Side-chain swaps in a nanobody against a HigA family antidote protein

The target is an addiction module antidote protein of the HigA family, from Betaproteobacteria. The site is a largely hydrophobic surface formed by several helices and their connecting loops, with charged residues at its edge. Every structure and binding effect described here is computed, not measured.

Target sequence: MSAAAPSSPGRLVVPPLRPGRSPLRRAPAGIPVRAPWHPGRFLSRNYLEPLGLSQSEAARALGMSRRRLHEIVHGQRAMTPDTAIRCALLFGTDAAFWLALQSAWDSFHAWKALRATPHATLPRGAH

Starting nanobody (VHH) sequence: QVQLQESGGGLVQPGSSLRLSCAASGFTLSDPAMHWVRQAPGKGPEWVSIIDRYNGDINYATSVKGRFSISRDNPSKTLYLQMNSLRPEDSAVYYCARLTETYSGSGGFSPKFYRGQGTQVTVSS

Co-folded model of the target and the binder:
């Protein structure tokens, strides 16, 4: 964000009613600037592959089905808190490490989806 | 500075035992999970065993379970792999390994994979 950009802090403006002034097109603080890796890709590339741990062996060690692990590794399934704790135990990381990876992924994609949604009707509540 | 050095390999006959050692420095041995990984010529790495940092829980690859035993001695900063009933398919260079990660504030991670130079185990008929 440019230091010269005009803004109305604390004011929520529907996208973009005024050309050149679109604060809602900027992500709120805490949303990743770049597309992050899915935690499953991180798991595969930085833990399974260097250790030579097959998905079958990893699934057994994590106490989950091979299908479930395969879906996580390919970014088709979220890394839940349960899975994050299991990864922390197996690899010696903090569970917060895995949760942060999933949160970054979810936040980035939620913002991307919200930005693409027509502004006329935002859903009231989580439906 | 993290350093790991494996030793204790050698040439043995099938059915023999060996104990591998991994001398660690630059960190407290109990802080990370510690792994044994092996690599045969022309093949990718193969995970062997872990001792985790939380409860000291231990796991083994199916191919070695019941024959190999991982342990550590935290005062001497030494990780061990006791290998019994050795078979020709156990022939490989054996490495101890630890993994760490560095979290950047932008959501990027920089994991570091540490291992030593390895120790050769050859089981020949």
């Amino acid at each position: 964000m440019s230091a010269a950009a005009p803004s109305s802090p604390g004011r929520l403006v529907v996208p973009p009613l005024r050309p050149g002034r679109s604060p809602l097109r900027r992500a709120p603080a805490g949303i990743p600037v770049r597309a992050p890796w899915h935690p499953g890709r991180f798991l595969s590339r930085n833990y399974l592959e260097p250790l030579g741990l097959s998905q079958s062996e990893a699934a057994r060690a994590l106490g989950m089905s091979r299908r479930r692990l395969h879906e996580i590794v390919h970014g088709q399934r979220a890394m839940t808190p349960d899975t994050a704790i299991r990864c922390a135990l197996l690899f010696g990381t903090d569970a917060a490490f895995w949760l942060a990876l999933q949160s970054a992924w979810d936040s980035f994609h939620a913002w991307k989806a919200l930005r693409a949604t027509p502004h006329a009707t935002l859903p009231r509540g989580a439906h | 500075q993290v350093q790991l050095q494996e030793s204790g390999g050698g040439l043995v006959q099938p059915g023999s035992s060996l104990r591998l050692s991994c001398a660690a420095s630059g960190f407290t041995l109990s802080d990370p999970a510690m792994h044994w990984v092996r690599q045969a010529p022309g093949k990718g790495p193969e995970w062997v065993s872990i001792i985790d940092r939380y409860n000291g829980d231990i796991n083994y690859a199916t191919s070695v379970k019941g024959r190999f035993s991982i342990s550590r001695d935290n005062p001497s900063k030494t990780l061990y792999l006791q290998m019994n009933s050795l078979r020709p398919e156990d022939s490989a260079v054996y490495y101890c390994a630890r993994l760490t990660e560095t979290y950047s504030g932008s959501g990027g991670f920089s994991p570091k994979f540490y291992r030593g130079q390895g120790t050769q185990v050859t089981v020949s008929s």

Numbering runs sequentially along each chain, not by an antibody scheme. At the start, the binder's His35, Val37, Pro45 and Trp47 gather around target Leu51 and Gly52. CDR2 lies along target Leu89 to Asp94, and CDR3 covers target Phe42, Tyr47 and Phe97. Each step alters the working design, meaning the best nanobody so far.

Step 1 is Arg53Pro in CDR2, where the arginine hydrogen-bonds to the backbone of target Gly92 and Thr93 and forms a salt bridge with Asp94. Predicted binding is weaker, and the swap is dropped. The variant cannot be placed reliably on the target, so its contacts are unknown. Proline donates no hydrogen bonds and may also distort the loop.

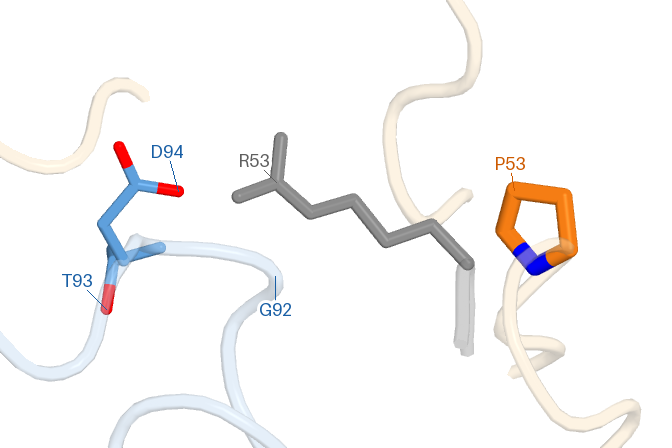
Arg53Pro laid onto the earlier design's pose near target Gly92, Thr93 and Asp94, with the old side chain gray, the new one orange and target residues blue. The close-ups each come from a single predicted structure, whose polar contacts are dashed; the text follows the consensus of the predictions, so the two can differ.

Step 2 combines Asp52Thr/Leu99Ile/Gly108Glu. Asp52 in CDR2 grazes target Leu89; in CDR3, Leu99 rests on target Tyr47 and Leu51, while binder Gly108 has no lasting contact. Predicted binding is stronger, and all three swaps enter the working design. Thr52 brushes target Leu89, Leu90 and Gly92, Ile99 keeps the leucine's partners, and Glu108 finds none. Binder Arg53 loses its salt bridge. Removing a charge beside target leucines may help, as may the shape of isoleucine, but no swap can be credited alone.

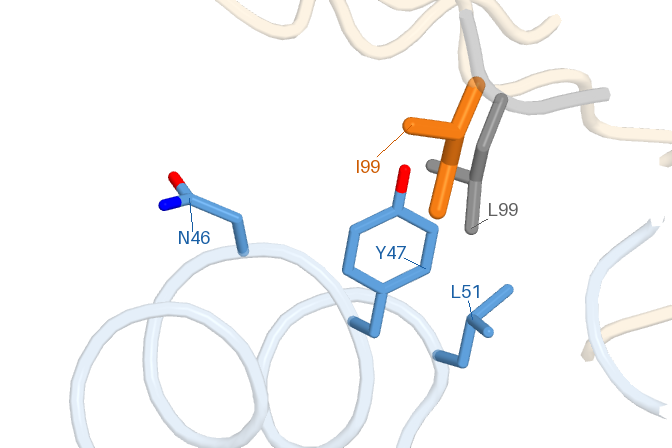
Leu99Ile beside target Asn46, Tyr47 and Leu51.

Step 3, Glu101Asp, shortens a CDR3 side chain that hydrogen-bonds to target Tyr47 and lies against Phe97. Predicted binding is about the same, so glutamate stays. Aspartate touches target Thr93 and Phe97 without the hydrogen bond, while binder Arg53 and Tyr54 gain packing on target Gly92 and Leu89, respectively. Either the bond is worth little or the new packing offsets its loss.

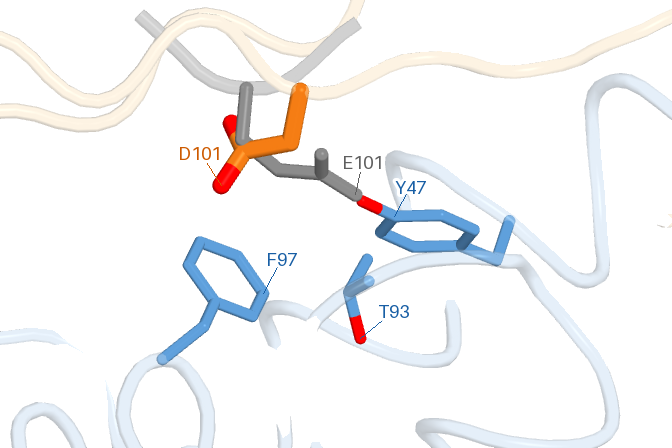
Glu101Asp with target Tyr47, Thr93 and Phe97.

Step 4 makes Ile99Val, at the residue resting on target Tyr47 and Leu51. The result is weaker predicted binding, and isoleucine is retained. Valine reaches only target Tyr47. Elsewhere, binder Arg53 regains its salt bridge, binder Tyr60 loses a backbone hydrogen bond to target Arg60, and binder Lys65 no longer sits near that arginine. Being a carbon shorter, valine probably leaves a gap beside target Leu51.

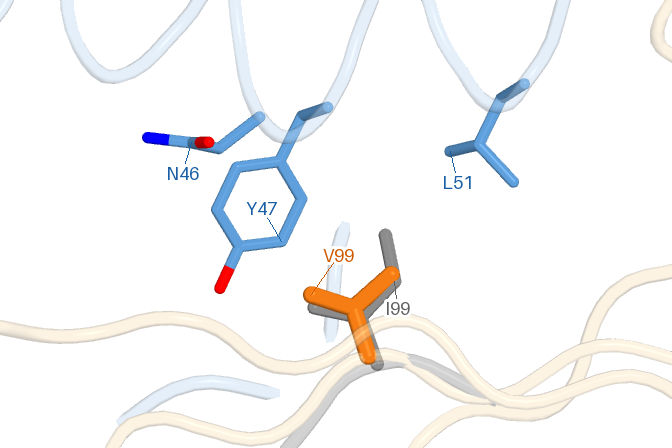
Ile99Val next to target Asn46, Tyr47 and Leu51.

In step 5, Phe109Ala removes a CDR3 ring that lies against target Phe42 and Phe97. Predicted binding hardly moves, and the working design keeps phenylalanine. Alanine still touches both target rings, and binder Arg53 recovers its contacts with target Gly92 and Asp94. The large side chain seems dispensable in this setting, though the CDR2 gains could mask a cost.

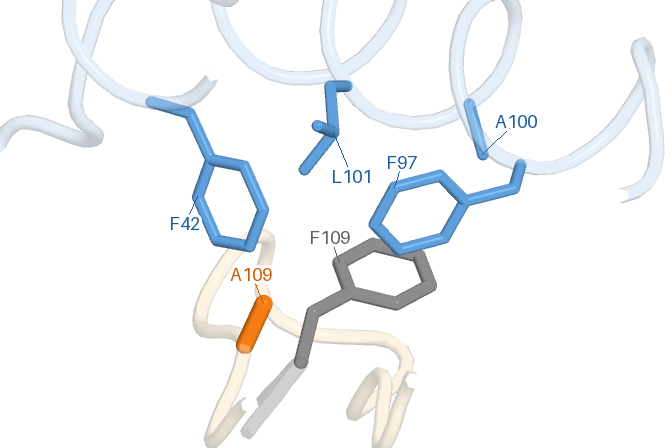
Phe109Ala among target Phe42, Phe97, Ala100 and Leu101.

Step 6 is Ile50Tyr, at a CDR2 residue that sits against target Leu90 and Phe91. Binding is predicted to be weaker, so Ile50 remains. The modelled complex is too uncertain to show what the tyrosine touches. One possibility is that a long ring with a polar tip does not fit a space suited to a compact aliphatic group.

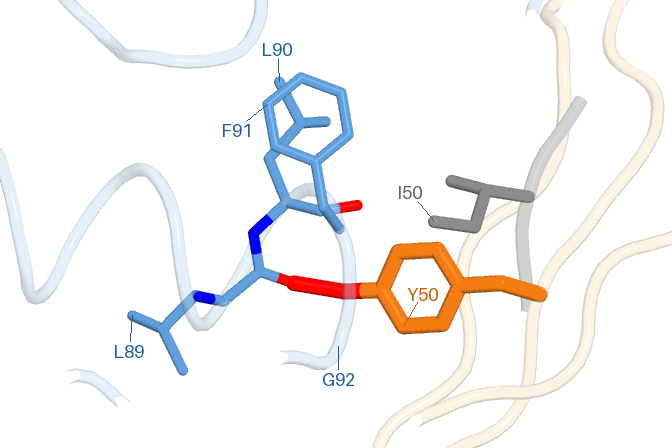
Ile50Tyr with target Leu89, Leu90, Phe91 and Gly92.

Step 7, Tyr54His, changes a CDR2 ring that now leans on target Gly92. This gives stronger predicted binding, and His54 is carried forward. Histidine only skims target Leu89, while binder Phe113 in CDR3 adds contact with target Leu51. The local contacts do not explain the gain; perhaps the smaller ring lets the nanobody settle better elsewhere.

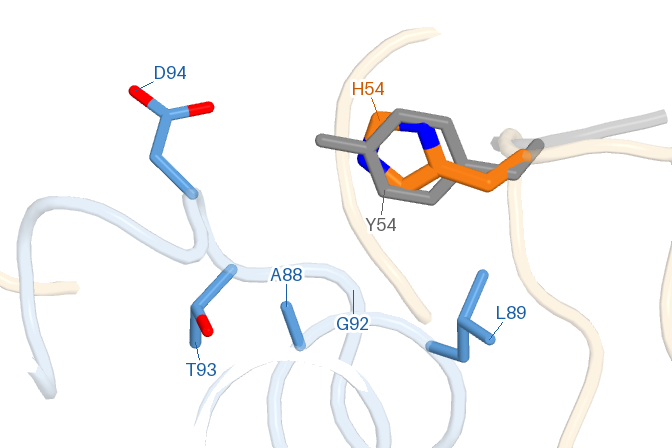
Tyr54His near target Ala88, Leu89, Gly92, Thr93 and Asp94.

Step 8 combines His54Gly/Glu101Pro/Phe113Ile. Beforehand, His54 skims target Leu89, Glu101 hydrogen-bonds to target Tyr47 and touches Thr93 and Phe97, and Phe113 covers target Pro50 and Leu51. Predicted binding comes out weaker, and none of the swaps is kept. Gly54 has no stable contact, Pro101 retains the packing but not the hydrogen bond, and Ile113 just reaches target Pro50. Binder Thr62 loses its hydrogen bonds to target Glu57, although binder Arg53 gains one to target Gly92. Thinner hydrophobic cover and altered loop shape are both plausible causes, and this step cannot separate them.

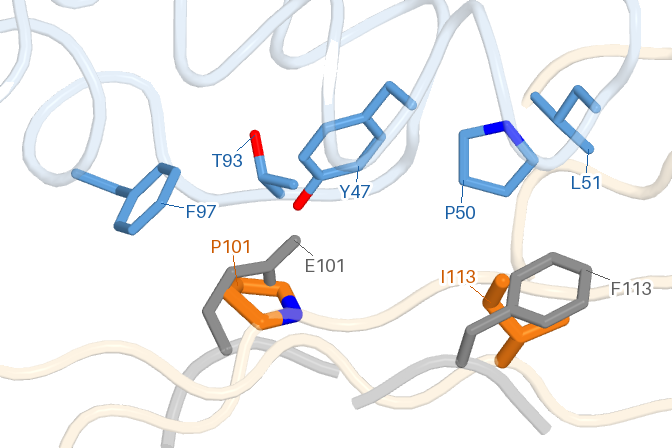
Glu101Pro/Phe113Ile with target Tyr47, Pro50, Leu51, Thr93 and Phe97.

Step 9 takes Glu101Pro alone, again replacing the glutamate that meets target Tyr47, Thr93 and Phe97. Predicted binding is weaker, and the working design stands. Proline touches only target Phe97, and the hydrogen bonds from binder Thr62 to target Glu57 disappear again. This swap is thus unfavorable by itself, which does not clear the other two in step 8. Since aspartate gives up the bond to target Tyr47 at no evident cost, proline's constraint on the backbone is the likelier cause.

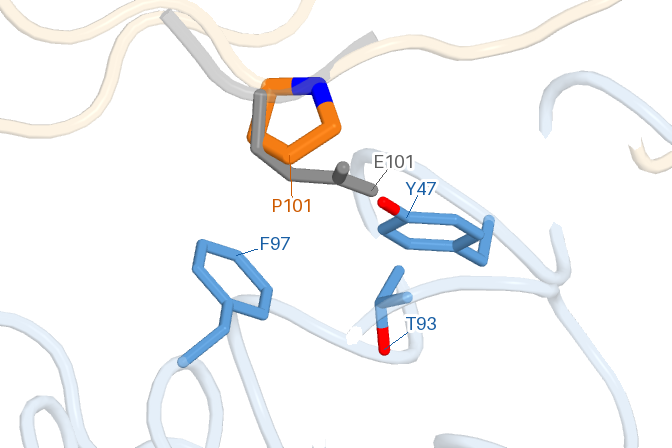
Glu101Pro facing target Tyr47, Thr93 and Phe97.

Step 10 is Pro111Ala in CDR3, where the proline lies against target Phe42 and Asn46. Predicted binding is much stronger, and Ala111 joins the working design. Alanine keeps the same partners, but nearby binder residues reach further: Tyr103 onto target Ala100, and Phe109 onto target Ala104. Releasing the proline's constraint probably lets the loop lie more fully along that target helix.

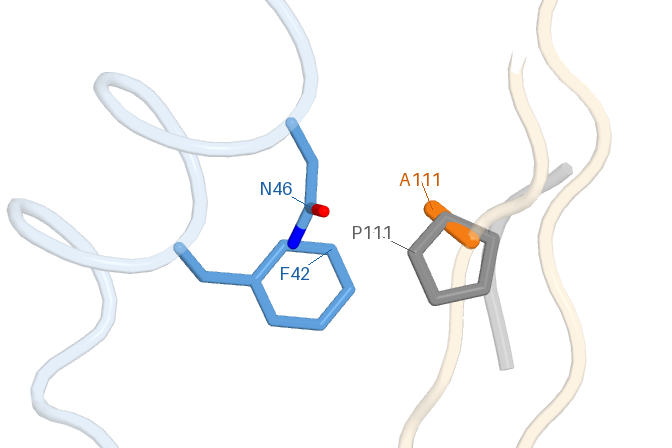
Pro111Ala against target Phe42 and Asn46.

Step 11, Tyr103Val, replaces the CDR3 ring touching target Phe97 and Ala100. There is little change in predicted binding, so tyrosine stays. Valine holds on to target Phe97 but not Ala100, which suggests that this particular contact is not the main source of the gain in step 10.

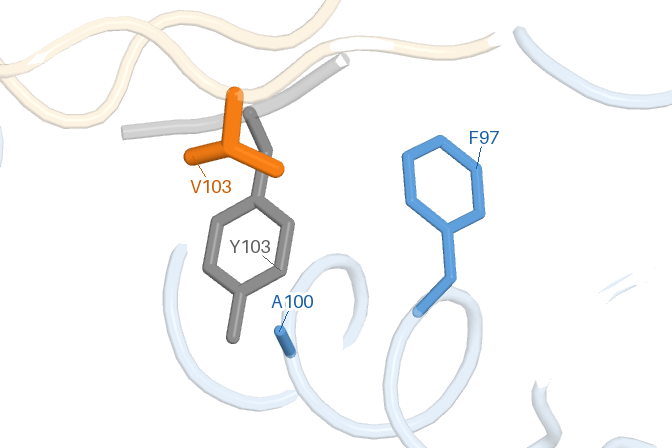
Tyr103Val beside target Phe97 and Ala100.

Step 12 makes Ser104Asp, at a CDR3 position with no persistent target contact. Predicted binding is essentially unchanged, and serine is kept. Aspartate also finds no partner, although binder Asn59 picks up contact with target Leu90. The position probably faces solvent, where a charge is easily accommodated.

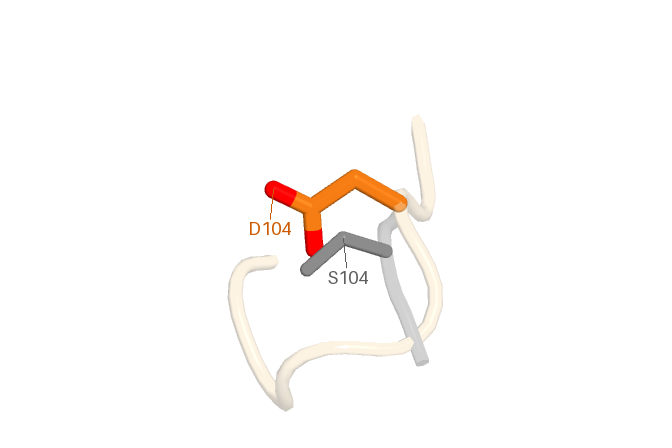
Ser104Asp, with no target residue close enough to draw.

In step 13, Phe109Leu alters a side chain that by now spans target Phe42, Phe97, Ala100, Leu101 and Ala104. Predicted binding stays about level, and the swap is not adopted. Leucine keeps target Phe97, Ala100 and Leu101, while binder Tyr103 slips off target Ala100. Together with the earlier alanine, this suggests that the patch accepts nonpolar side chains of several sizes.

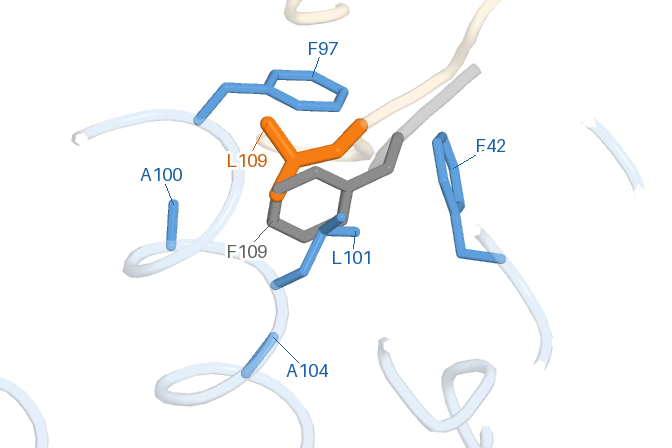
Phe109Leu among target Phe42, Phe97, Ala100, Leu101 and Ala104.

Step 14 is Tyr103Ile, returning to the tyrosine on target Phe97 and Ala100. The variant and the working design are similar in predicted binding, so Tyr103 remains. Like valine, isoleucine touches only target Phe97. A branched aliphatic group seems to serve about as well as a ring here.

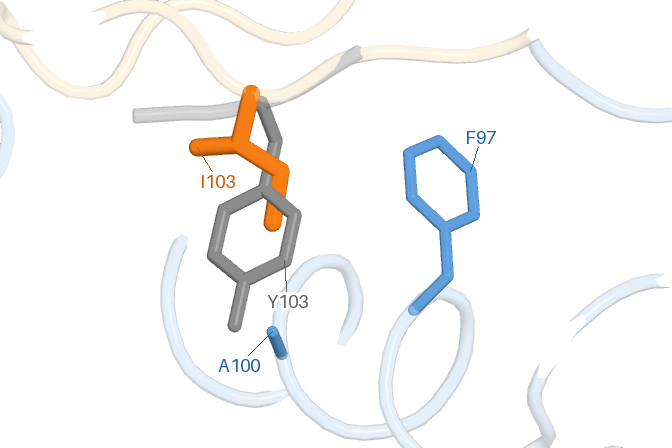
Tyr103Ile near target Phe97 and Ala100.

Step 15, Ile99Arg, changes the side chain seated on target Tyr47 and Leu51. Predicted binding is far weaker, and the swap is discarded. Arginine keeps target Tyr47 and hydrogen-bonds to the backbone of Asn46, but leaves Leu51. Target Phe91 trades binder Ile50 for Ala33, and binder Thr62 loses its backbone hydrogen bond to target Glu57 and its packing against Arg60. A long, charged side chain in this hydrophobic spot probably shifts the interface at a cost the new bond cannot repay.

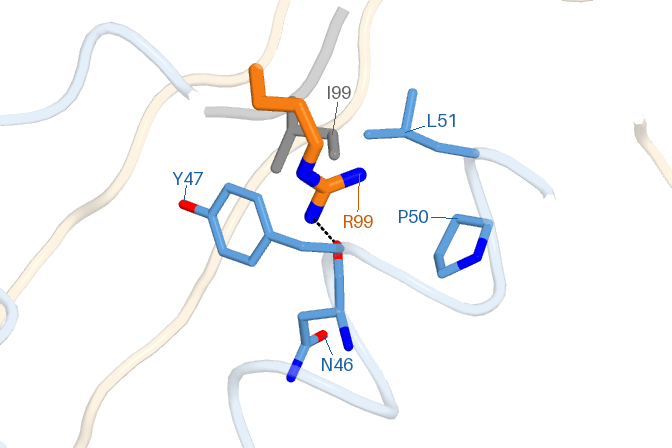
Ile99Arg with target Asn46, Tyr47, Pro50 and Leu51.

Step 16 makes Glu101Met. The glutamate now packs against target Tyr47, Thr93 and Phe97, and still hydrogen-bonds to the tyrosine. Predicted binding shows no real difference, leaving Glu101 in place. Methionine preserves the packing without the bond; binder Asn59 gains target Leu90, and binder Tyr103 loses target Ala100. Filling this space appears to matter more than carrying a charge.

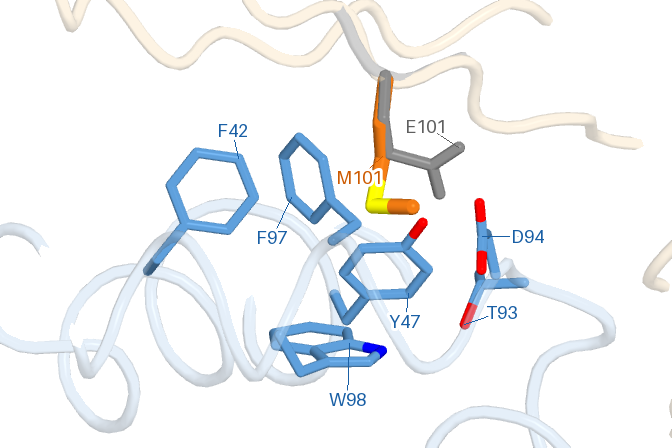
Glu101Met surrounded by target Phe42, Tyr47, Thr93, Asp94, Phe97 and Trp98.

Step 17 is Glu101His, at the same glutamate between target Tyr47, Thr93 and Phe97. Predicted binding is much as before, and glutamate is retained. Histidine touches target Thr93 and Phe97 but not Tyr47. Binder Asn59 gains target Leu90, while binder Phe113 loses target Leu51. As with aspartate and methionine, the hydrogen bond seems optional.

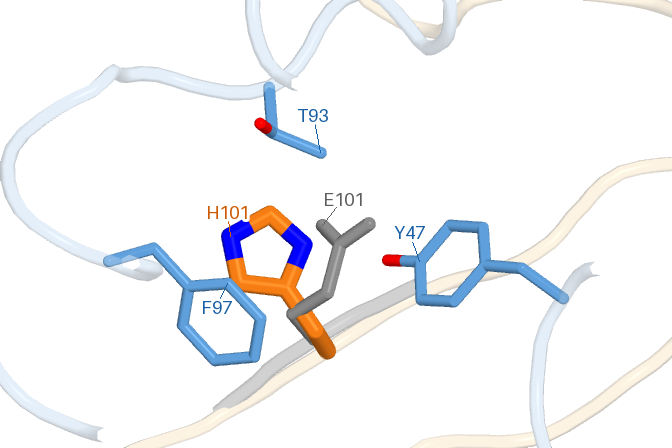
Glu101His alongside target Tyr47, Thr93 and Phe97.

The best design overall is the one from step 10, carrying Asp52Thr/Tyr54His/Leu99Ile/Gly108Glu/Pro111Ala. Its predicted binding is far stronger than that of the starting nanobody, and its interface is modelled with confidence.

Final sequence: QVQLQESGGGLVQPGSSLRLSCAASGFTLSDPAMHWVRQAPGKGPEWVSIITRHNGDINYATSVKGRFSISRDNPSKTLYLQMNSLRPEDSAVYYCARITETYSGSGEFSAKFYRGQGTQVTVSS

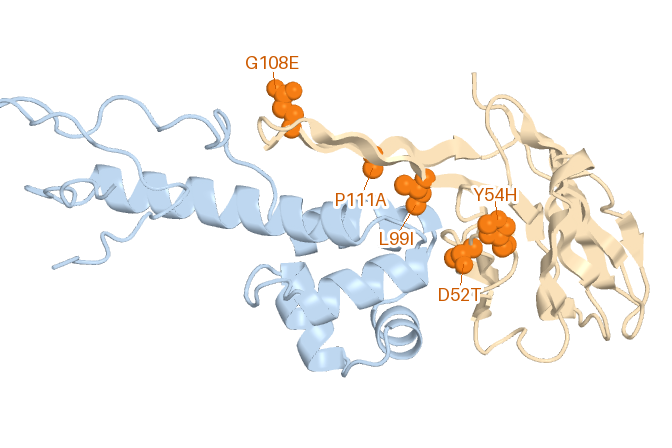
The whole final complex, with the target pale blue, the binder pale orange and side chains that differ from the start as orange spheres.

The predictions favor a binder that encloses target Leu51 and spreads CDR3 over target Phe42, Tyr47 and Phe97. Binder His35, Val37, Trp47, Ile99 and Phe113 surround that leucine, and Trp47 adds backbone hydrogen bonds to target Leu51 and Gly52. At the edge, binder Tyr60 and Thr62 hydrogen-bond to target Arg60 and Glu57, respectively. His35 and the framework residues are never swapped, so their importance is inferred from contacts alone.

Among the binder positions tested, 99 does best with a hydrophobic side chain the size of isoleucine, and 50 prefers isoleucine to tyrosine. Alanine in place of proline at 111 gives the largest predicted gain, and histidine is favored over tyrosine at 54. Position 101 accepts glutamate, aspartate, methionine or histidine, all able to lie against target Thr93 and Phe97. Binder positions 103 and 109 tolerate smaller nonpolar groups, and 104 tolerates a negative charge. The predictions argue against proline at 53, 101 or 111, against tyrosine at 50, and against valine or, above all, arginine at 99.